The target was archaeal translation initiation factor 1A.

Target sequence: MTTNFKKKKPKNFKKNKTFDPTQPIRLRLPRTGELLGVVDQRLGFGKTRVICSDKKIRVCRVPGKLRRSVSAYEGTFCIVKPWEVQSDEKGDVIYTYTRHQAALMQTKGYLKELES

Starting minibinder sequence: MSREEFLRLIDEFLEEPPGIVAENIANYMEELVQEGESPREAVRSVRRQMPNGGEEEMRFFEERVLN

Modelled complex:
Amino acid sequence: MTTNFKKKKPKNFKKNKTFDPTQPIRLRLPRTGELLGVVDQRLGFGKTRVICSDKKIRVCRVPGKLRRSVSAYEGTFCIVKPWEVQSDEKGDVIYTYTRHQAALMQTKGYLKELES
Amino acid sequence: MSREEFLRLIDEFLEEPPGIVAENIANYMEELVQEGESPREAVRSVRRQMPNGGEEEMRFFEERVLN
């Protein structure tokens, strides 16, 4: 019973990581060229509609790793990287916030950009 | 345990005003699940990666997820 082609990738990158629960959470903020967003609706085929902080609504690709979490939660906050082509209409979801991170973002005022 | 059940368990864990340790553990649990780990994998990963502290918090998850 040899399954070399089906072996899971080692998790050594995560296993080498040390977690210190006494340190403040580092919030991943949008960088230049990135936008905050909130998931409005799943569209199927790995796509989701995101309402972005520049007030534009984009159809965004969702990487398979993130699809499992984002697809479960309408209202998830995220970071969007608009495409170079059709940048007002299309983008990629590159990060999703946990519920706790979103609450902290709200407390610190970082989500004001998404309010009308 | 499903991911949805685990997320509700995290909410139960945080019902009292939590301290920074509890909040950070809960956040990391959710991060790991978002990255595709099962609830059992996430609990074990946090325990392995946290060499000190959080014993009461981890007991809560271990008793409910691993046992």

All structures and effects on binding described here were predicted by computation, not measured.

## Design 1

Y28R+P51V was superior to the starting sequence by the score and became the reference, the design on which further swaps were made. In helix 2, Arg28 lay against target Phe19 as the tyrosine had. Loop residue Pro51 had only grazed target Thr18 and Phe19, whereas Val51 formed a backbone hydrogen bond with Phe19 and touched target Asp20. Binder Asn52 also gained a hydrogen bond to that aspartate. Valine has the backbone NH that proline lacks, which may have helped the chains pair, although neither swap was tested alone.

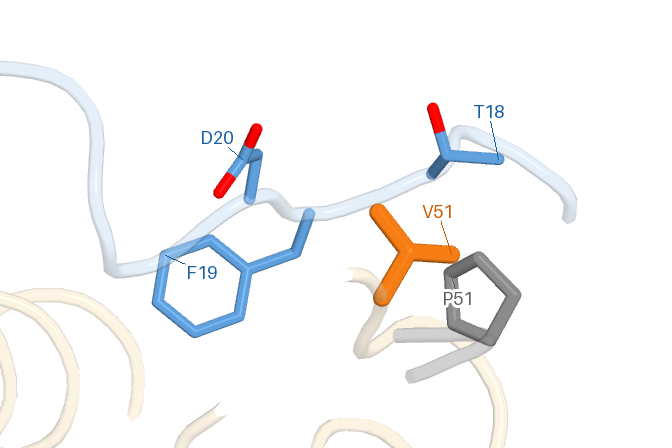
P51V, with the old side chain gray, the new one orange, and target Thr18, Phe19 and Asp20 blue. Only one of the repeated predictions is pictured each time, with dashes for its possible hydrogen bonds; the description keeps to bonds found in a majority of the models.

## Design 2

I20E was far inferior to the reference by the score. Ile20, in helix 2, had rested against target Pro24, and with glutamate there the binder could not be placed reliably. Trading a hydrophobic contact for a charge may have been costly in this sequence.

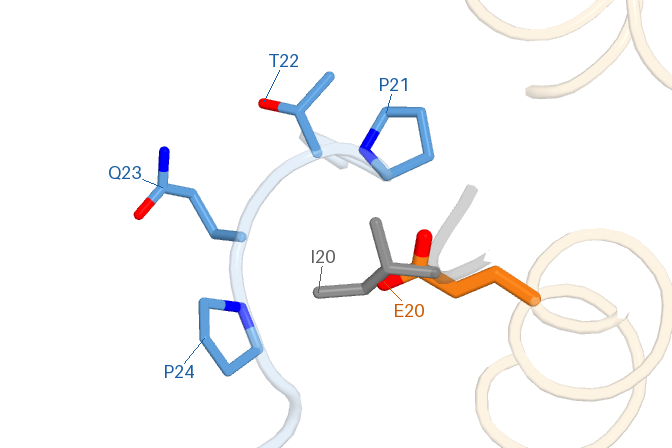
I20E laid onto the reference pose, near target Pro21 through Pro24.

## Design 3

I20E+Q34L+S45E proved superior by the score, and all three swaps were carried forward. Glu20 only brushed target Pro21 and Pro24. In helix 2, Leu34 settled against target Ser69, where glutamine had made only glancing contacts, and binder Ile25 gained contact with target Pro21. Position 45, in helix 3, had no lasting contact before or after. The accompanying swaps evidently made Glu20 tolerable, but the contacts did not show how.

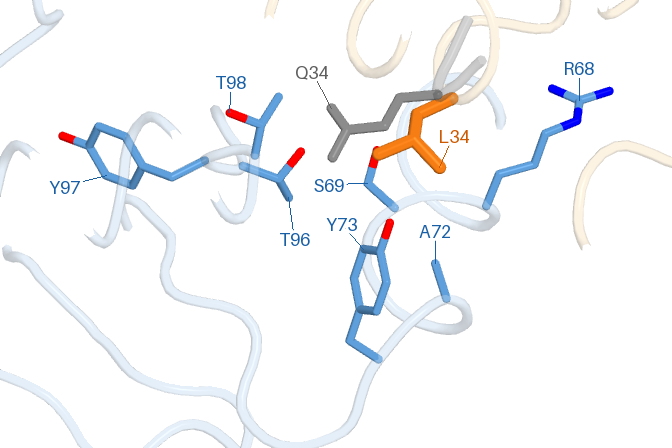
Q34L among target residues including Ser69, Tyr73 and Thr98.

## Design 4

By the score, N27S+L34V was greatly inferior. Asn27, in helix 2, had hydrogen-bonded to target Thr98 and lain against target Ile25 and His100; the shorter serine kept only His100. Binder Glu31 also lost its hydrogen bond to target Gln101. Val34 still touched target Ser69 and added Tyr73, so the losses around position 27 seemed the likelier cause.

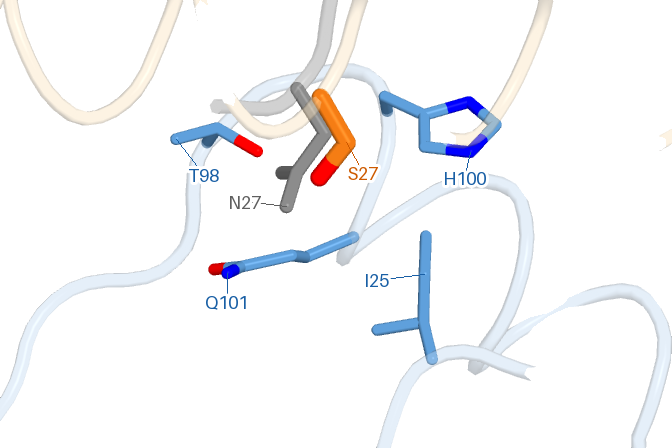
N27S beside target Ile25, Thr98, His100 and Gln101.

## Design 5

L34N+Q49N came out far inferior by the score, with no dependable binding pose. Leu34 had touched target Ser69, while Gln49, in helix 3, had run along target Lys17, Thr18 and Phe19 and paired with the Phe19 backbone. Small, polar asparagine might have covered either patch less well, but the two effects could not be separated.

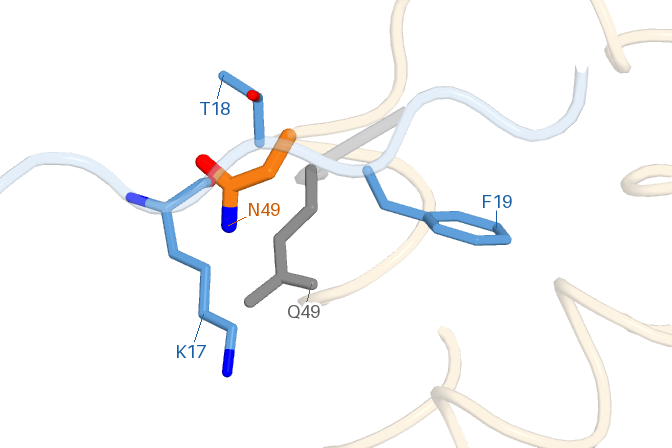
Q49N laid onto the reference pose, with target Lys17, Thr18 and Phe19.

## Design 6

E23F+E35A was superior by the score and became the reference. Glu23, in helix 2, had lacked a steady partner, but Phe23 lay against target Ile25 and His100. Binder Ala26 and Glu30 also gained contact with that histidine. Position 35 only skimmed target Arg68 in either form. An aromatic ring suits a surface made of an aliphatic side chain and a histidine, so Phe23 offered a plausible explanation, though it was not isolated.

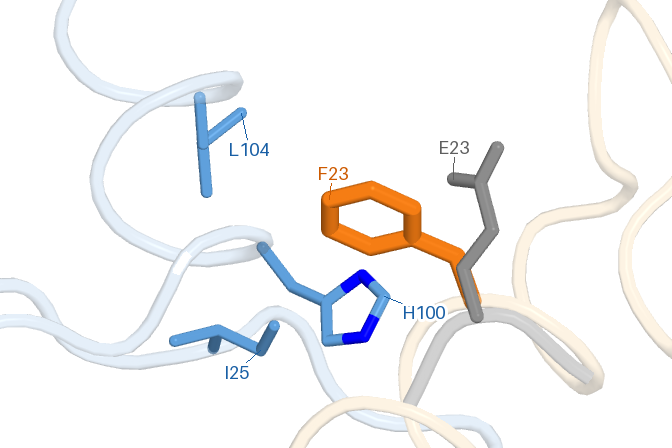
E23F beside target Ile25, His100 and Leu104.

## Design 7

The single swap Q49H was markedly inferior by the score. Like glutamine, His49 touched target Lys17 and Thr18 and kept the backbone hydrogen bond with target Phe19. Binder Arg28 no longer sat near the like charge of target Lys17, which would ordinarily be a relief. The contacts did not explain so large a drop.

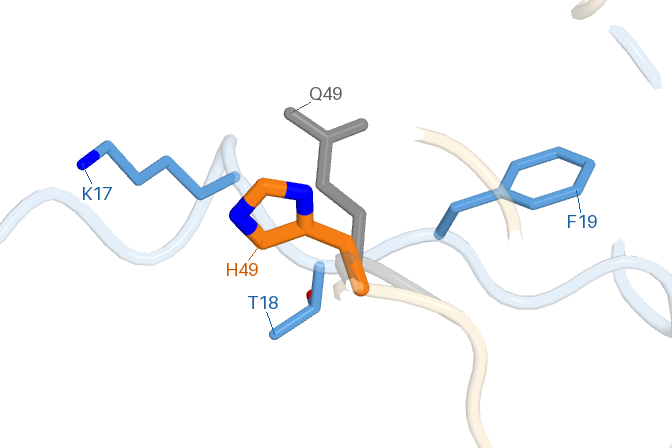
Q49H beside target Lys17, Thr18 and Phe19.

## Design 8

N24F gave a design far inferior by the score, and its placement on the target was uncertain. Asn24, in helix 2, had hydrogen-bonded to the backbone of target Pro21 and Gln23 while touching target Pro21 and Ile25. A small amide is well suited to an exposed loop backbone. Phenylalanine could not supply those bonds and was probably too bulky for the site.

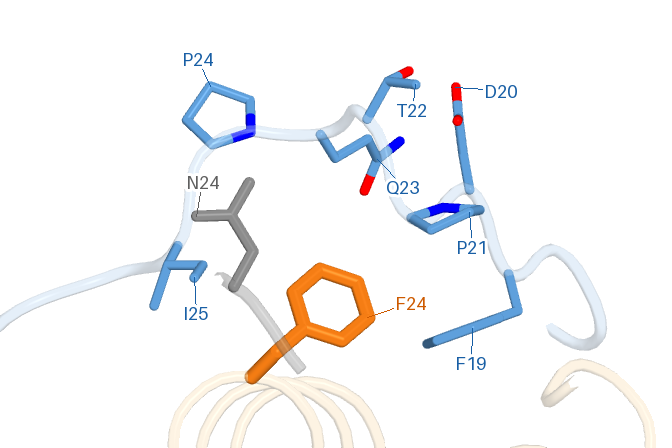
N24F beside the target loop from Phe19 to Ile25.

## Design 9

L14V+N27S was inferior by the score. Position 14, in helix 1, only grazed target His100 with either side chain. Ser27 again lost target Ile25 and Thr98, and the bond from binder Glu31 to target Gln101 again disappeared. Binder Glu30 exchanged its packing against target His100 for a hydrogen bond to that residue's backbone. The losses shared with design 4 suggested that Asn27 supported a local polar network.

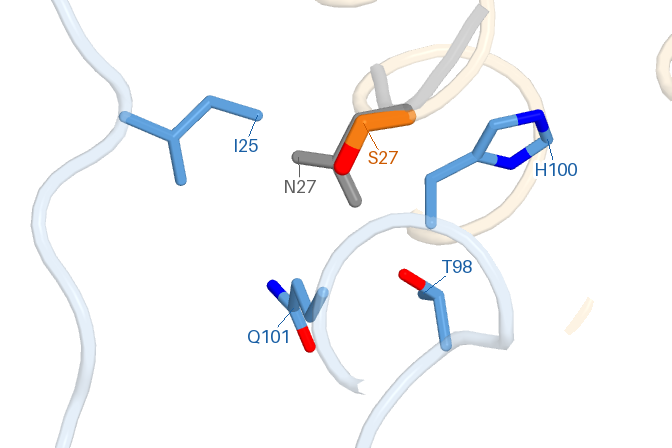
N27S with target Ile25, Thr98, His100 and Gln101.

## Design 10

N24Y+A26G+R48S was far inferior by the score and yielded no trustworthy pose. The swaps removed the Asn24 amide that bonded to the target loop, the Ala26 methyl against target His100, and the helix 3 arginine that bonded to the backbone of target Lys15. An aromatic at position 24 may have been enough, as in design 8, though glycine could also have loosened helix 2.

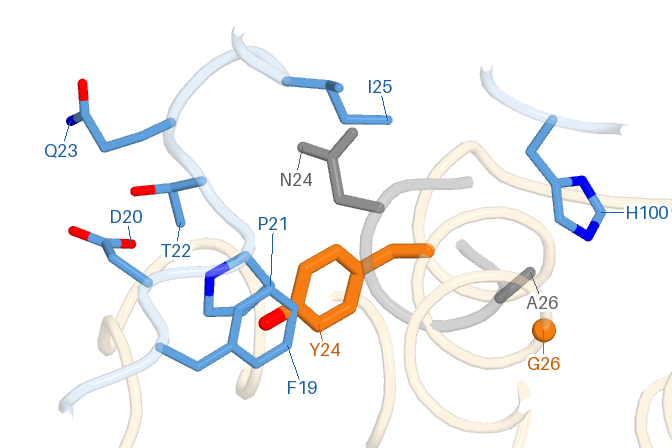
N24Y+A26G laid onto the reference pose, with target residues including Pro21, Gln23 and His100.

## Design 11

By the score, R28Y+L34Q+Q49K was greatly inferior, and no reliable complex emerged. Arg28 had touched target Phe19, Leu34 target Ser69 and Tyr73, and Gln49 the target stretch from Lys17 to Phe19. Tyr28 and Gln34 had both been accommodated in the starting binder, which cast suspicion on Lys49. Its charge might have been repelled by target Lys17, although this combination could not establish that.

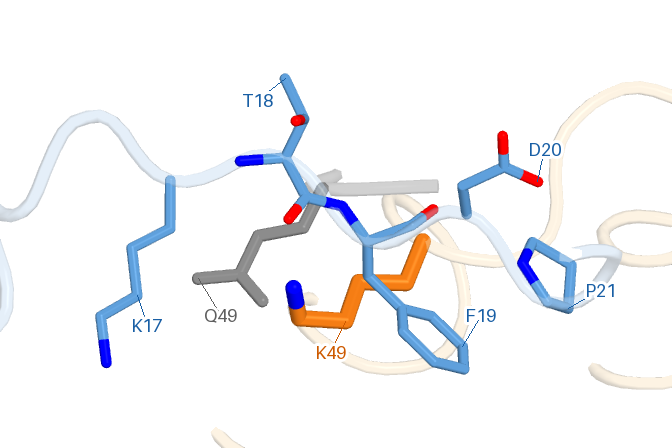
Q49K laid onto the reference pose, near target Lys17 through Pro21.

## Design 12

A26L was superior by the score and was kept in the new reference. Leu26, in helix 2, lay against target His100 as alanine had. In helix 1, Ile10 gained contact with target Arg99 and His100, and Leu14 with Arg99. The larger side chain may have helped seat both helices against this patch. That apparently outweighed losing the salt bridge from binder Glu30 to target Arg99 and the contact of binder Asn24 with target Ile25. Binder Arg28 also moved clear of target Lys17.

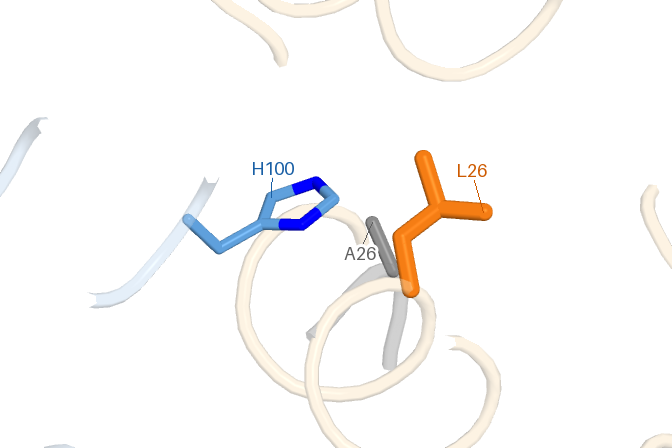
A26L beside target His100.

## Design 13

L26I+E31W turned out far inferior by the score. Ile26 still touched target His100. Glu31, in helix 2, had rested on target Thr98 and hydrogen-bonded to Gln101; tryptophan kept Thr98 and reached target Tyr95 but gave up the bond. Either that loss or the poorer fit of a beta-branched residue in the helix could have been responsible.

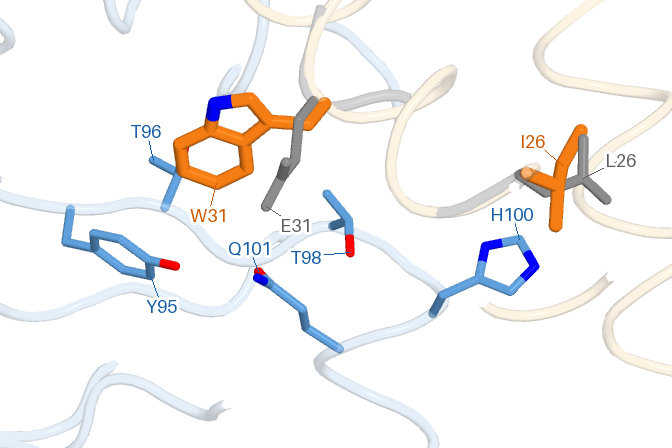
L26I+E31W with target Tyr95, Thr96, Thr98, His100 and Gln101.

## Design 14

L26F+V46Y was also far inferior by the score, and the binder found no convincing placement. Leu26 had covered target His100, and Val46, in helix 3, had met target Phe19. Both sites were already in close contact, so one or both aromatic rings may have overfilled the available space.

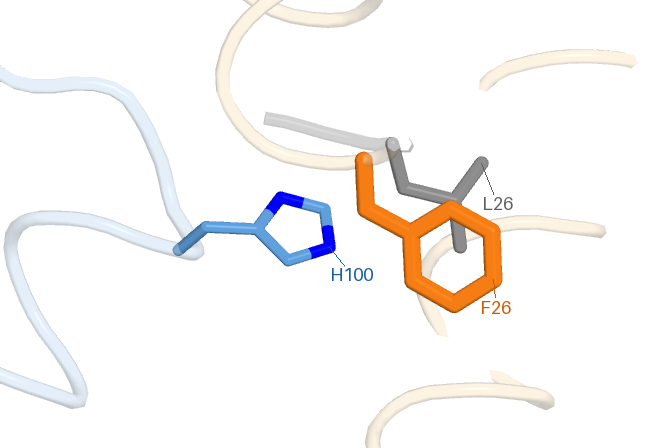
L26F laid onto the reference pose, beside target His100.

## Design 15

L14F alone left the design greatly inferior by the score. Leu14 had lain against target Arg99 and His100, whereas Phe14 made no lasting target contact. Binder Ile10 lost target Arg99, and binder Leu34 lost target Ser69. Losses so far apart suggested that the ring had shifted how the binder sat.

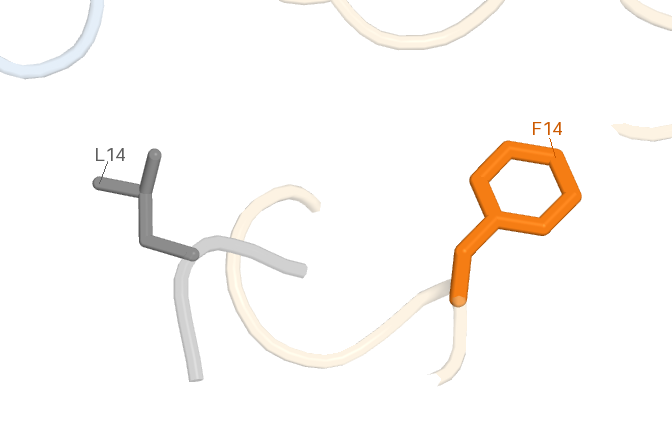
L14F, with the old binder laid onto the new pose and no target residues drawn.

## Design 16

V33K+G54T was far inferior by the score, with no reliable pose. Val33, in helix 2, had only brushed target Arg68, and loop residue Gly54 had only brushed target Pro21, so lost contacts explained little. Lysine may have brought a like charge near the arginine, or the loop may have needed glycine's backbone freedom.

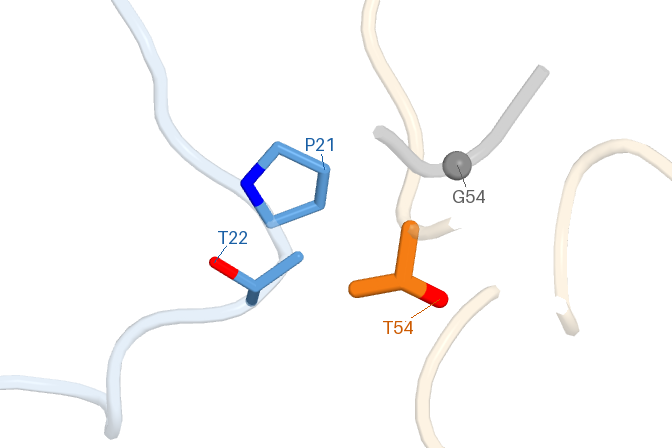
G54T laid onto the reference pose, near target Pro21 and Thr22.

## Design 17

L7R+I25L+R28Q was about level with the reference by the score and was not carried forward. Each new side chain kept its predecessor's partners: Arg7, in helix 1, met target Tyr73, Leu25 met target Phe19 and Pro21, and Gln28 met Phe19. Binder Asn24 regained target Ile25, while binder Met50 lost target Phe19. These positions seemed tolerant, although opposing effects could have cancelled.

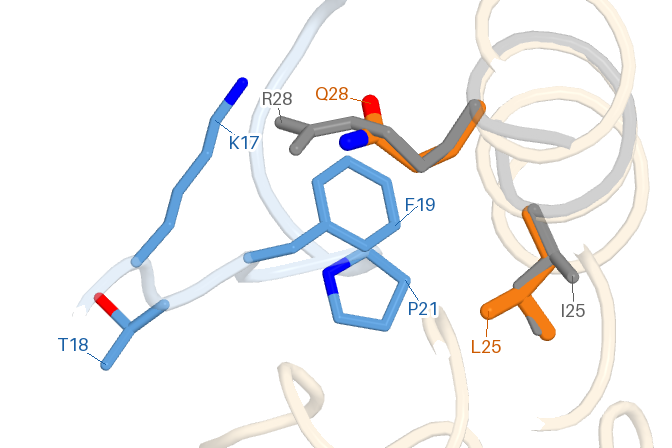
I25L+R28Q with target Lys17, Thr18, Phe19 and Pro21.

## Design 18

By the score, L7A+E30R was far inferior, and its pose was unresolved. Leu7 had rested on target Tyr73. Glu30, in helix 2, had hydrogen-bonded to target Tyr73 and His100 and to the backbone of target Arg99 and His100. Arginine could not replace a carboxylate as an acceptor and probably faced repulsion from Arg99. The smaller Ala7 may have added to the loss.

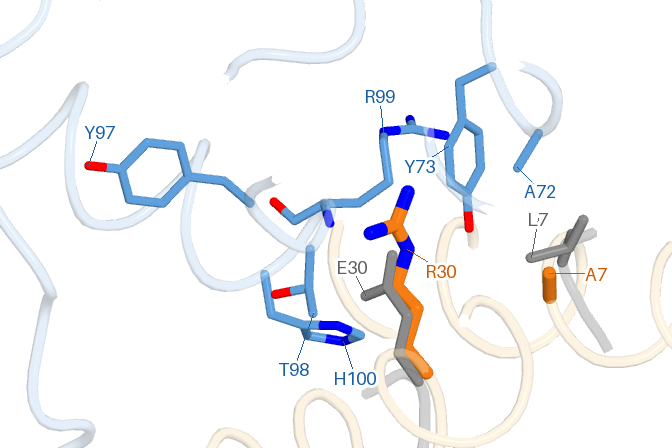
L7A+E30R laid onto the reference pose, with target residues including Tyr73, Arg99 and His100.

## The resulting binder

Design 12 was the best overall and far superior to the start by the score, with a confidently predicted interface. It carried I20E+E23F+A26L+Y28R+Q34L+E35A+S45E+P51V.

Final sequence: MSREEFLRLIDEFLEEPPGEVAFNILNRMEELVLAGESPREAVREVRRQMVNGGEEEMRFFEERVLN

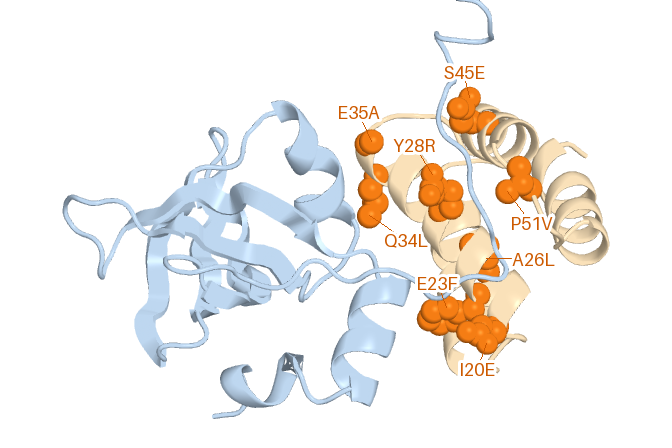
The final complex, with the target pale blue, the binder pale orange, and side chains that differ from the start as orange spheres.

## What the predictions favored

The predictions favored a binder whose helix 2 spanned two target patches. At the target loop around Phe19 and Pro21, they favored hydrophobic side chains at binder positions 21, 25, 46 and 50, with the small amide of Asn24 bonding to the target backbone. Binder Gln49 and Val51 paired with the backbone of target Phe19, and binder Asn52 bonded to target Asp20.

At the patch from target Thr98 to Gln101, the favored arrangement was a polar center of binder Asn27, Glu30 and Glu31, with binder Asp11 forming a salt bridge to target Arg99. Beside it, aromatic Phe23 and aliphatic Ile10, Leu14 and Leu26 of the binder surrounded target His100, while binder Leu34 reached target Ser69.

The clearest things to avoid, each shown by a single swap, were phenylalanine at binder position 14 or 24 and histidine at 49; glutamate at 20 depended on the accompanying swaps. Combined swaps argued less directly against shortening Asn27, reversing the charge of Glu30, replacing Gln49 with asparagine or lysine, and placing large rings at 26, 31 or 46. Overall, predicted binding improved in designs that added hydrophobic contact at the edges while preserving the central hydrogen bonds.